Our target is an anti-anti-sigma regulatory factor, an antagonist of an anti-sigma factor, from Actinopolymorpha. The site we are looking at combines a strand near its N terminus with the face of a helix, where hydrophobic side chains lie among charged ones.

Here is the target: MGDVEVVDHGDREILVHLRGRIDEALRPRLDAAVEQIAMLDDIDGRDRVVVDVREVTTLEYAGLCFLSALVRQGQLRGHDVALAMVSEQARRALEAAHWPHGPILSGSM

And here is the starting design, a minibinder of 73 residues: NPDAPLSRLALEIVRSLGKIDPKIGKYAEKVAHLIQAGEVTSEEDVRFYGNAHRDKRKKAAFIELLIAFLKSQ

Folding the sequences together gives this model.
């Protein structure tokens, strides 16, 4: 029931929309999204990848691995990775999981 | 094989999309390599990559031409 969508936002930003239950069943699409971001960045360098979690109901280990992969990719490629539209519930879950990377952009958008 | 040269059909598609927008042409080139390598195998996969475009015309052109290429494989 989960979904990932990568959108070229323009203004040297890429938006990543996560929706629903982010679990191992979504891993092939999560892996494809990481590659897609690399392809977009190769074509036209990006300043930031913004991950919109507004519609996430459950963020499991596969989702945390995905976020970590995006942060590592940004470190290697020279762009920032940020979380946006983090609900209070999602923020508490990320803090409880000791989310180690990237700024959290709350309330925006 | 992601390093294999693009077929003649793929190159024509990339050129056509590049006339609309050079960046879309470059992106289409990368997706065409994935199609030839067997890493993109379905219309749903092509739509996944095409949905990155916010512009409806660019999105539709990208998806339609790369699905045609996929079917030619």
């Amino acid at each position: 029931m989960g979904d990932v969508e990568v959108v070229d936002h323009g203004d040297r930003e890429i938006l990543v929309h996560l929706r629903g239950r982010i679990d191992e069943a979504l891993r092939p699409r999560l892996d494809a999204a990481v590659e897609q971001i690399a392809m977009l960045d190769d074509i036209d360098g990006r300043d930031r990848v913004v991950v919109d979690v507004r519609e996430v109901t459950t963020l499991e280990y596969a989702g945390l691995c995905f976020l970590s992969a995006l942060v590592r990719q940004g470190q290697l490629r020279g762009h920032d990775v940020a979380l946006a539209m983090v609900s209070e519930q999602a923020r508490r879950a990320l803090e409880a999981a000791h989310w180690p990377h990237g700024p959290i952009l709350s309330g925006s958008m | 094989n992601p390093d294999a040269p693009l077929s003649r059909l793929a190159l024509e598609i990339v050129r056509s999309l590049g006339k609309i927008d050079p960046k879309i042409g470059k992106y289409a080139e990368k997706v065409a390599h994935l199609i030839q390598a067997g890493e993109v195998t379905s219309e749903e996969d092509v739509r996944f990559y095409g949905n990155a475009h916010r512009d409806k015309r660019k999105k539709a052109a990208f998806i339609e031409l790369l699905i045609a290429f996929l079917k030619s494989q």

All the structures are computed, and so are the effects on binding drawn from them; no experiment has tested either.

From the binder's second helix, Tyr27, Lys30 and Leu34 cover a hydrophobic patch formed by the target's Met39, Leu40 and Ile43, while Lys23 and Lys30 pair with the target's Asp44 and Asp42. Its third helix brings Asp45, Phe48 and Tyr49 against the target's helix, and Ala52 and the loop residue Arg54 reach the strand. A script chooses the swaps, and each mutant is compared with the best design so far, the incumbent.

We begin with N51I, which ranks lower than the starting design. Asn51, in the binder's third helix, only grazes the target's Glu5, Val6 and Val7, whereas isoleucine settles against Glu5 and Val6. Closer contact is evidently not enough, perhaps because a polar side chain suits this margin of the site better.

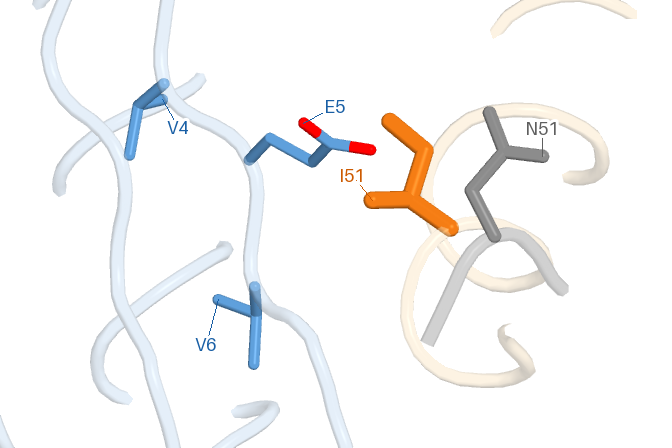
N51I beside the target's Val4, Glu5 and Val6, with the old side chain in gray, the new one in orange and target residues in blue. The close-ups each come from a single predicted structure, whose polar contacts are dashed; only those that persist from model to model count as bonds in the text.

The next mutant pairs K26L with Y49H and is predicted to bind far worse. In the second helix, leucine rests on the target's Ile43 as lysine did. Histidine keeps the tyrosine's backbone hydrogen bond to the target's Gln36 and its contact with Met39, but no longer packs against Gln36, which the binder's Phe48 now touches. The smaller ring may fit less well, though we cannot separate the two swaps.

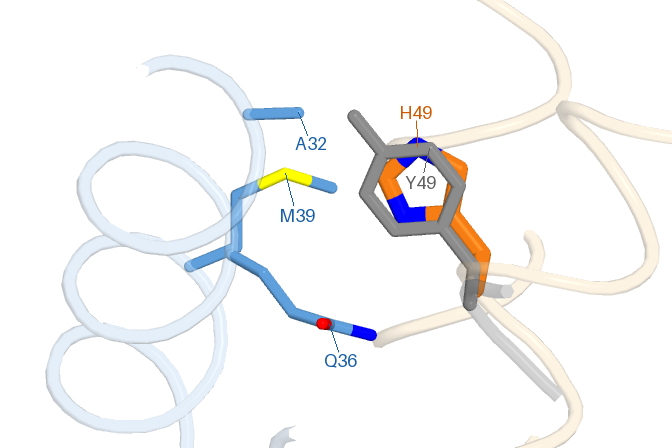
Y49H with the target's Ala32, Gln36 and Met39.

With F48W, the design comes out far behind in the prediction. Phenylalanine lies against the target's Val4, Arg29, Ala32 and Ala33. Tryptophan keeps the helix contacts, adds Gln36 and trades packing on Val4 for a hydrogen bond to its backbone. Next door, the binder's Tyr49 loses its backbone bond to Gln36 and its contact with the target's Met39, so the larger ring may be awkward to accommodate in this design.

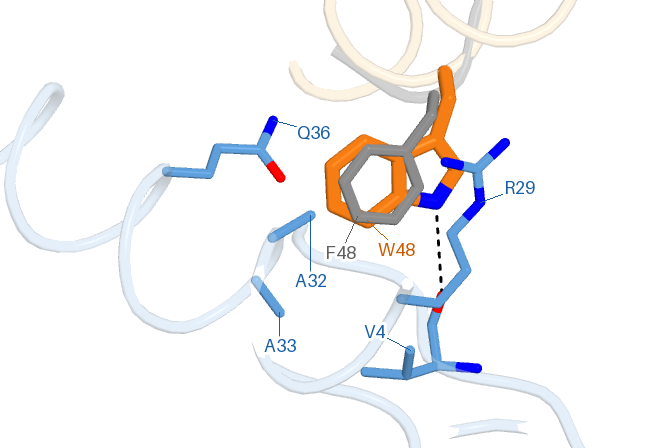
F48W among the target's Val4, Arg29, Ala32, Ala33 and Gln36.

Now take L34V with R54K, a mutant that ranks far lower. In the incumbent, Leu34 leans on the target's Glu35 and Met39, and Arg54 lies along the target's Val7 and His9, hydrogen bonding to the backbone of His9. The mutant cannot be placed reliably on the target. Both swaps keep the chemical class but shorten the side chain, so lost reach is a possible cause.

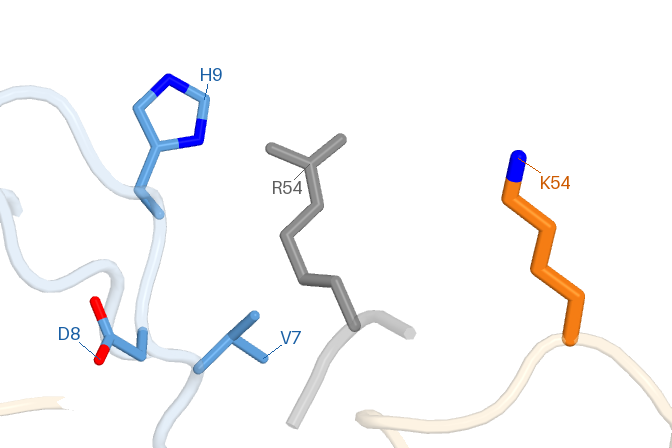
R54K laid onto the incumbent's pose, near the target's Val7, Asp8 and His9.

K30D is predicted to bind much worse. The binder's Lys30 does double duty, laying its carbon chain on the target's Met39 and Ile43 and forming a salt bridge with Asp42. There is no trustworthy pose for the mutant, but a short, negative aspartate would be expected to give up that packing and repel Asp42.

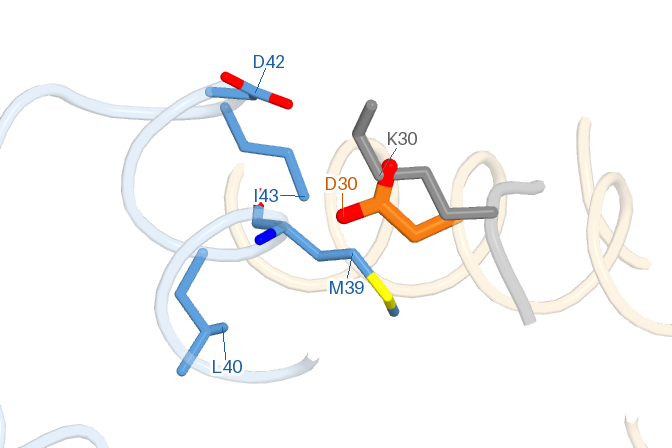
K30D overlaid on the incumbent's pose, with the target's Met39, Leu40, Asp42 and Ile43.

What about Y49I? It falls far behind in the prediction. The binder's tyrosine sits against the target's Gln36 and Met39, with a backbone hydrogen bond to Gln36, and with isoleucine the arrangement of the complex becomes uncertain. A compact, branched side chain probably cannot stand in for the broad ring.

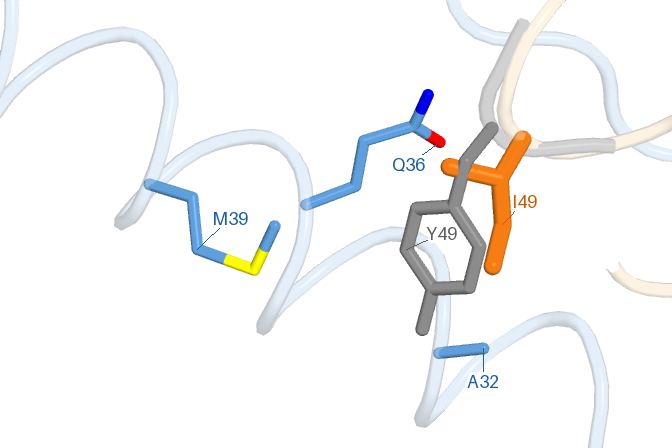
Y49I placed on the incumbent's pose, beside the target's Ala32, Gln36 and Met39.

The A52K mutant ranks far lower. The binder's Ala52 meets the target's Asp8 through a hydrogen bond from backbone to backbone. Lysine near an aspartate may sound attractive, yet no dependable pose emerges. Where main chains approach this closely, there may be room only for a small side chain.

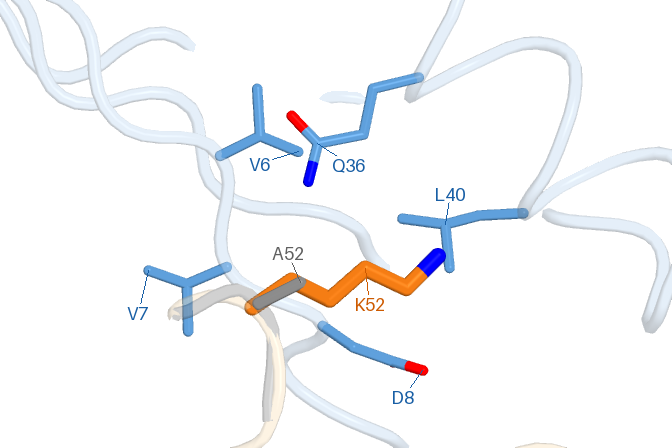
A52K superimposed on the incumbent's pose, with the target's Val6, Val7, Asp8, Gln36 and Leu40.

Combining L34K and R54E gives a design predicted to bind far worse. Lysine retains the leucine's contacts with the target's Glu35 and Met39 and adds a salt bridge to Glu35. Glutamate still touches the target's Val7 and His9, with a hydrogen bond to His9 in place of the arginine's bond to its backbone. These contacts hardly explain so large a drop, although another negative charge may be unwelcome by this acidic strand.

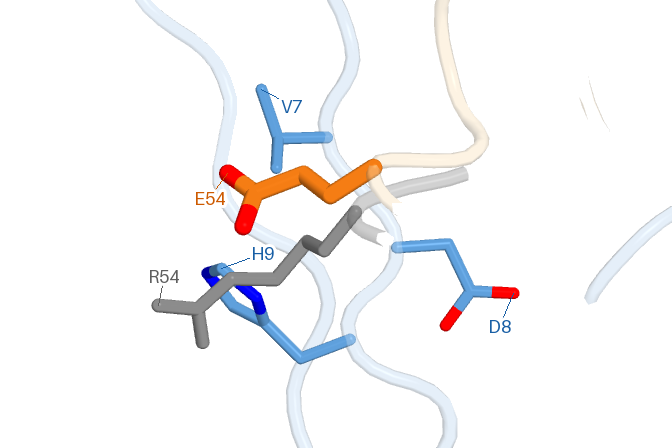
R54E against the target's Val7, Asp8 and His9.

Next come K26Y and R54Q together, and they rank far below the incumbent. They replace the lysine resting on the target's Ile43 and the arginine holding its Val7 and His9. The modelled complex is too uncertain to tell us what the new side chains do, and either swap could be responsible.

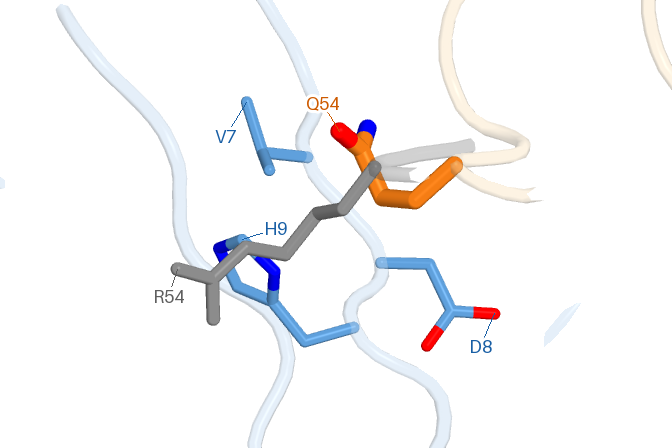
R54Q with the target's Val7, Asp8 and His9.

V31L, in the binder's second helix, comes out far behind in the prediction. Valine and leucine alike only brush the target's Met39. Elsewhere, the binder's Lys30 gains packing against the target's Asp42, and the binder's Glu39 is no longer close to the like charge of the target's Glu35. Neither change looks harmful, so the contacts leave this result unexplained.

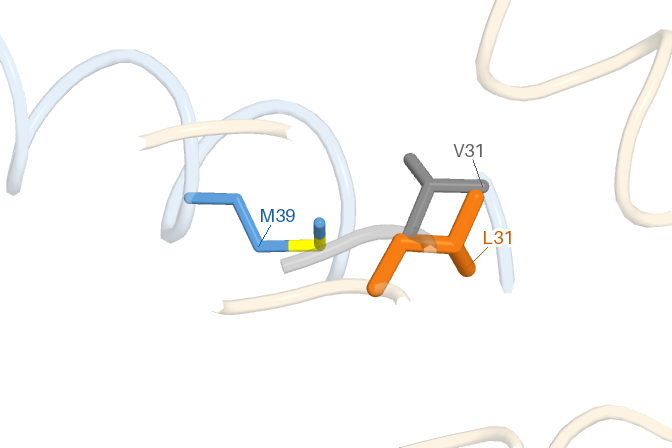
V31L near the target's Met39.

Then we have S42T, which ranks higher. This position lies in the loop between the binder's second and third helices, and neither serine nor threonine makes lasting contact with the target. The branched threonine might steady the loop, but the contacts offer no direct explanation. This mutant becomes the incumbent, and Thr42 is carried forward.

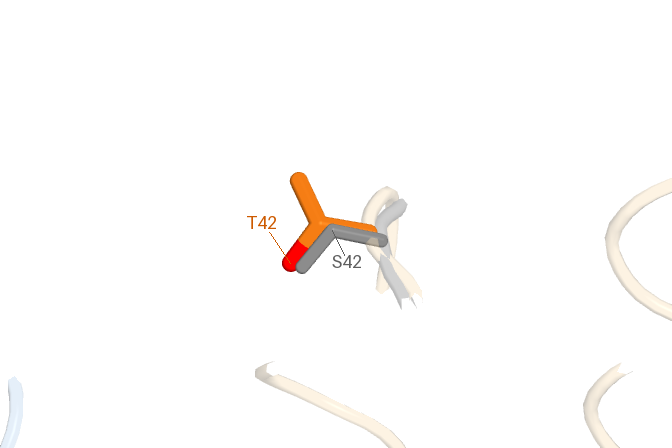
S42T in the binder, with no target residue close enough to be drawn.

On that background, Y49Q plus R54Q is predicted to bind much worse. The swaps remove the ring lying on the target's Gln36 and Met39 and the arginine lying along its Val7 and His9, and the mutant finds no convincing placement. Glutamine can hydrogen bond, but offers neither an aromatic face nor a positive charge, and either loss might matter.

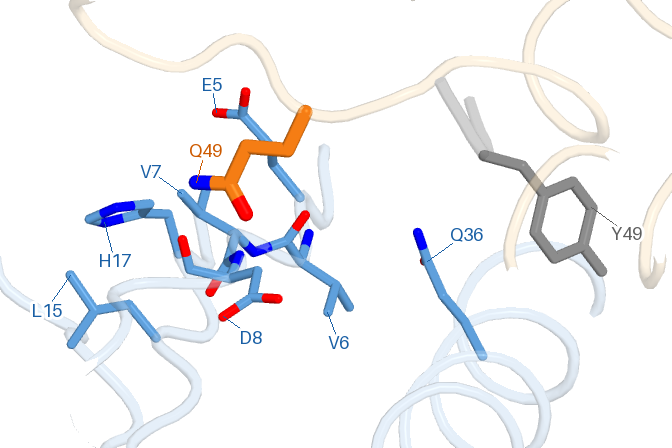
Y49Q laid onto the incumbent's pose, with target residues including Glu5, Val6, Val7, Asp8 and Gln36.

A mutant carrying F48Y and R54N ranks far lower. In this incumbent, Phe48 touches the target's Arg29, Ala32 and Ala33, while Arg54 touches the target's Val7 and His9 and hydrogen bonds to the latter. Without a reliable pose we can only infer that a hydroxyl is ill suited beside the alanines, or that asparagine is too short for the arginine's job.

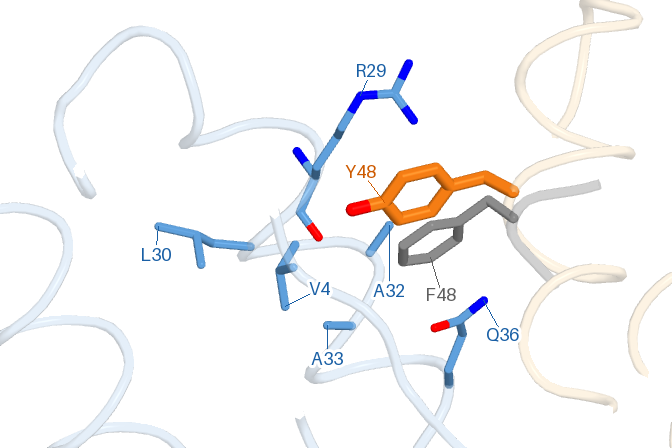
F48Y among the target's Val4, Arg29, Leu30, Ala32, Ala33 and Gln36.

F48W returns, now in the presence of Thr42, and comes out far behind in the prediction. As before, tryptophan keeps the target's Arg29, Ala32 and Ala33, reaches Gln36 and bonds to the backbone of Val4. This time the binder's Tyr49 loses nothing, so disturbing that neighbour cannot be the whole story, and the contacts do not account for the penalty.

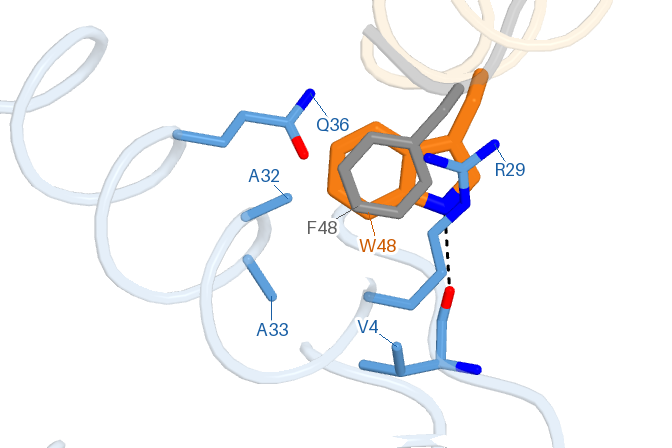
F48W beside the target's Val4, Arg29, Ala32, Ala33 and Gln36.

R54E by itself is predicted to bind far worse. Glutamate still touches the target's His9 and hydrogen bonds to it, but the arginine's contact with Val7 is gone. Since the earlier mutant with this glutamate kept Val7 and also fared poorly, reversing the charge near the target's Asp8 is a more plausible common cause.

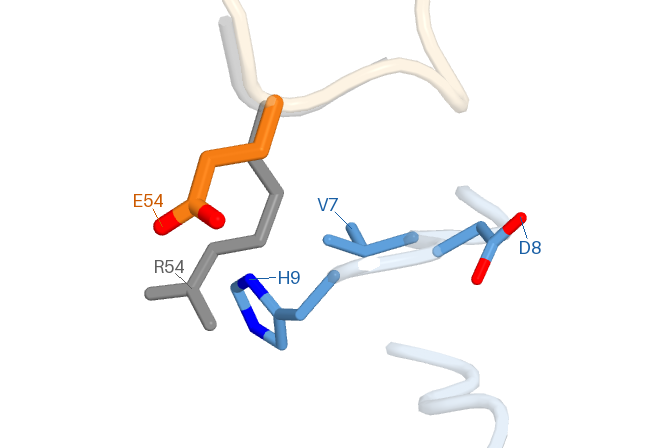
R54E alongside the target's Val7, Asp8 and His9.

Now E39R arrives together with F48W, and the pair comes out ahead in the prediction. The binder's Glu39, in the loop after the second helix, sits close to the target's Glu35, and arginine turns that meeting of like charges into a salt bridge. Tryptophan again adds the target's Gln36 and the bond to the Val4 backbone. The binder's Tyr27 gains packing on Gln36, while Tyr49 gives up its backbone bond to Gln36 and its contact with the target's Met39.

Because F48W alone ranks far lower on this same background, E39R makes the difference, presumably through the charge pairing. We do not know whether arginine would do as well with phenylalanine left in place. Both swaps join Thr42 in the new incumbent.

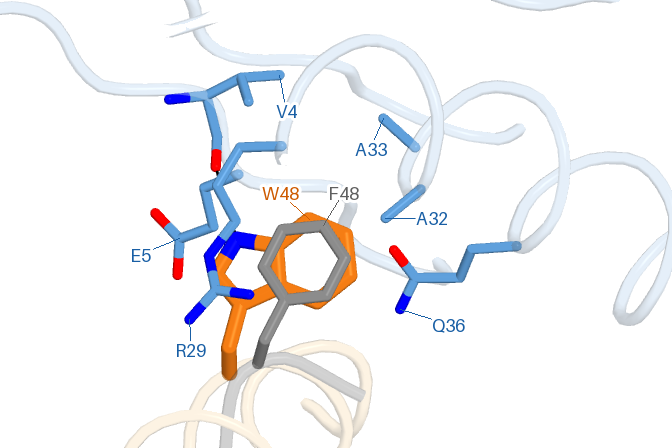
F48W with the target's Val4, Glu5, Arg29, Ala32, Ala33 and Gln36.

Y27I with K30L ranks far below this design. The binder's Tyr27 hydrogen bonds to the target's Gln36 and spreads over Gln36, Met39, Leu40 and Ile43, while Lys30 covers Met39 and Ile43 and pairs with Asp42. The mutant's position on the target is unresolved. Its new side chains can make neither polar interaction, which suggests that this patch asks for more than hydrophobicity.

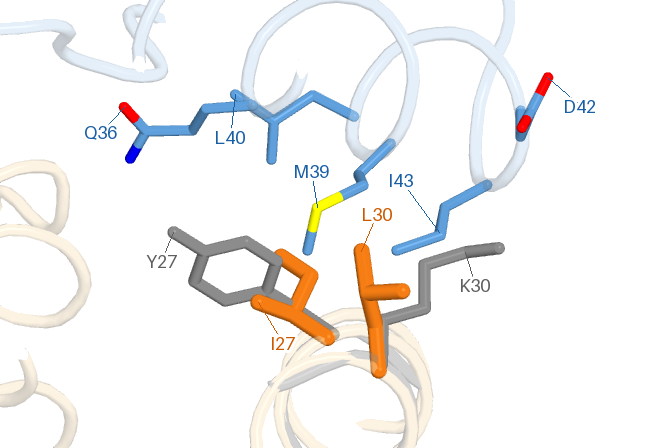
Y27I and K30L overlaid on the incumbent's pose, with the target's Gln36, Met39, Leu40, Asp42 and Ile43.

Applied to the current incumbent, N51I is predicted to bind worse. Where asparagine skims the target's Glu5, Val6 and Val7, isoleucine now presses on Asp8 and Leu40. The partners differ from before but the outcome is the same, perhaps because in both cases a nonpolar group ends up against an acidic residue.

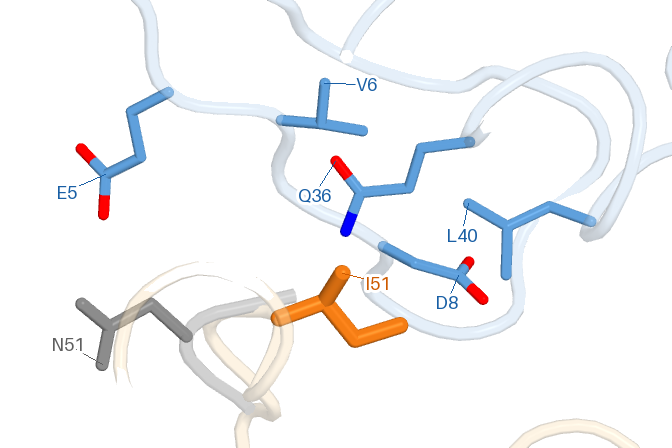
N51I near the target's Glu5, Val6, Asp8, Gln36 and Leu40.

With A52N, the mutant lands far behind in the prediction. The main-chain hydrogen bond with the target's Asp8 survives, and asparagine adds a bond to the backbone of the target's Val6. The contacts alone do not explain the drop, but together with the lysine result it suggests that extra bulk or polarity is costly here.

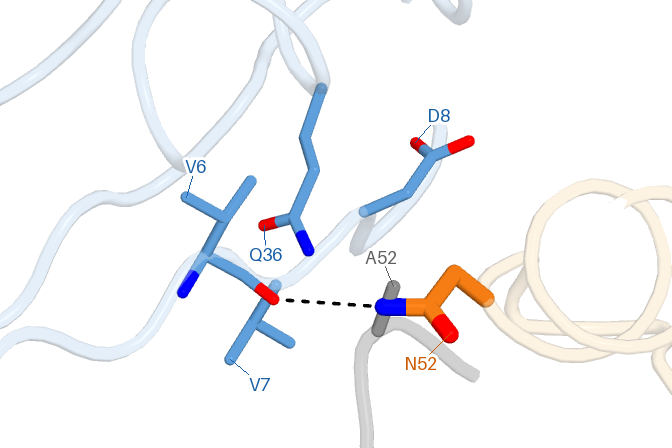
A52N beside the target's Val6, Val7, Asp8 and Gln36.

So the best design overall carries E39R, S42T and F48W. It ranks far higher than the start, and its interface is predicted with confidence.

Here is its sequence: NPDAPLSRLALEIVRSLGKIDPKIGKYAEKVAHLIQAGRVTTEEDVRWYGNAHRDKRKKAAFIELLIAFLKSQ

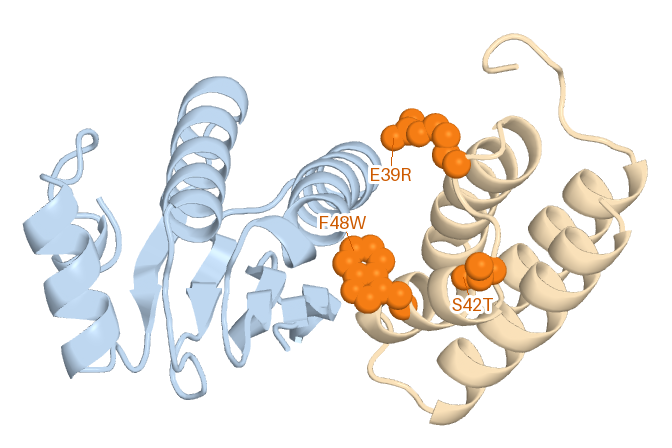
The whole final complex, with the target in pale blue, the binder in pale orange and the side chains that differ from the start as orange spheres.

What, then, does this target want? The predictions favor a binder that covers the target's Met39, Leu40 and Ile43 while answering the charges around them. On the binder, that means tyrosine at 27 for packing and a hydrogen bond, lysine at 30 facing the target's Asp42, and arginine at 39 facing its Glu35. The binder's Lys26 and Leu34 add packing, though neither is varied alone, and its Lys23 and Asp45, never varied, form salt bridges with the target's Asp44 and Arg29.

Further along the binder, the predictions favor threonine in the loop at 42, tyrosine at 49 against the target's Gln36, and an aromatic ring at 48 over the target's Ala32 and Ala33, with tryptophan coming out ahead only alongside Arg39. At the target's strand, they favor a small alanine at binder position 52 and a long, positive arginine at 54. They disfavor acidic residues at binder positions 30 and 54, smaller side chains at 49, larger ones at 31 and 52, isoleucine at 51, and making both 27 and 30 aliphatic, and an added contact is no guarantee that a design will rank higher.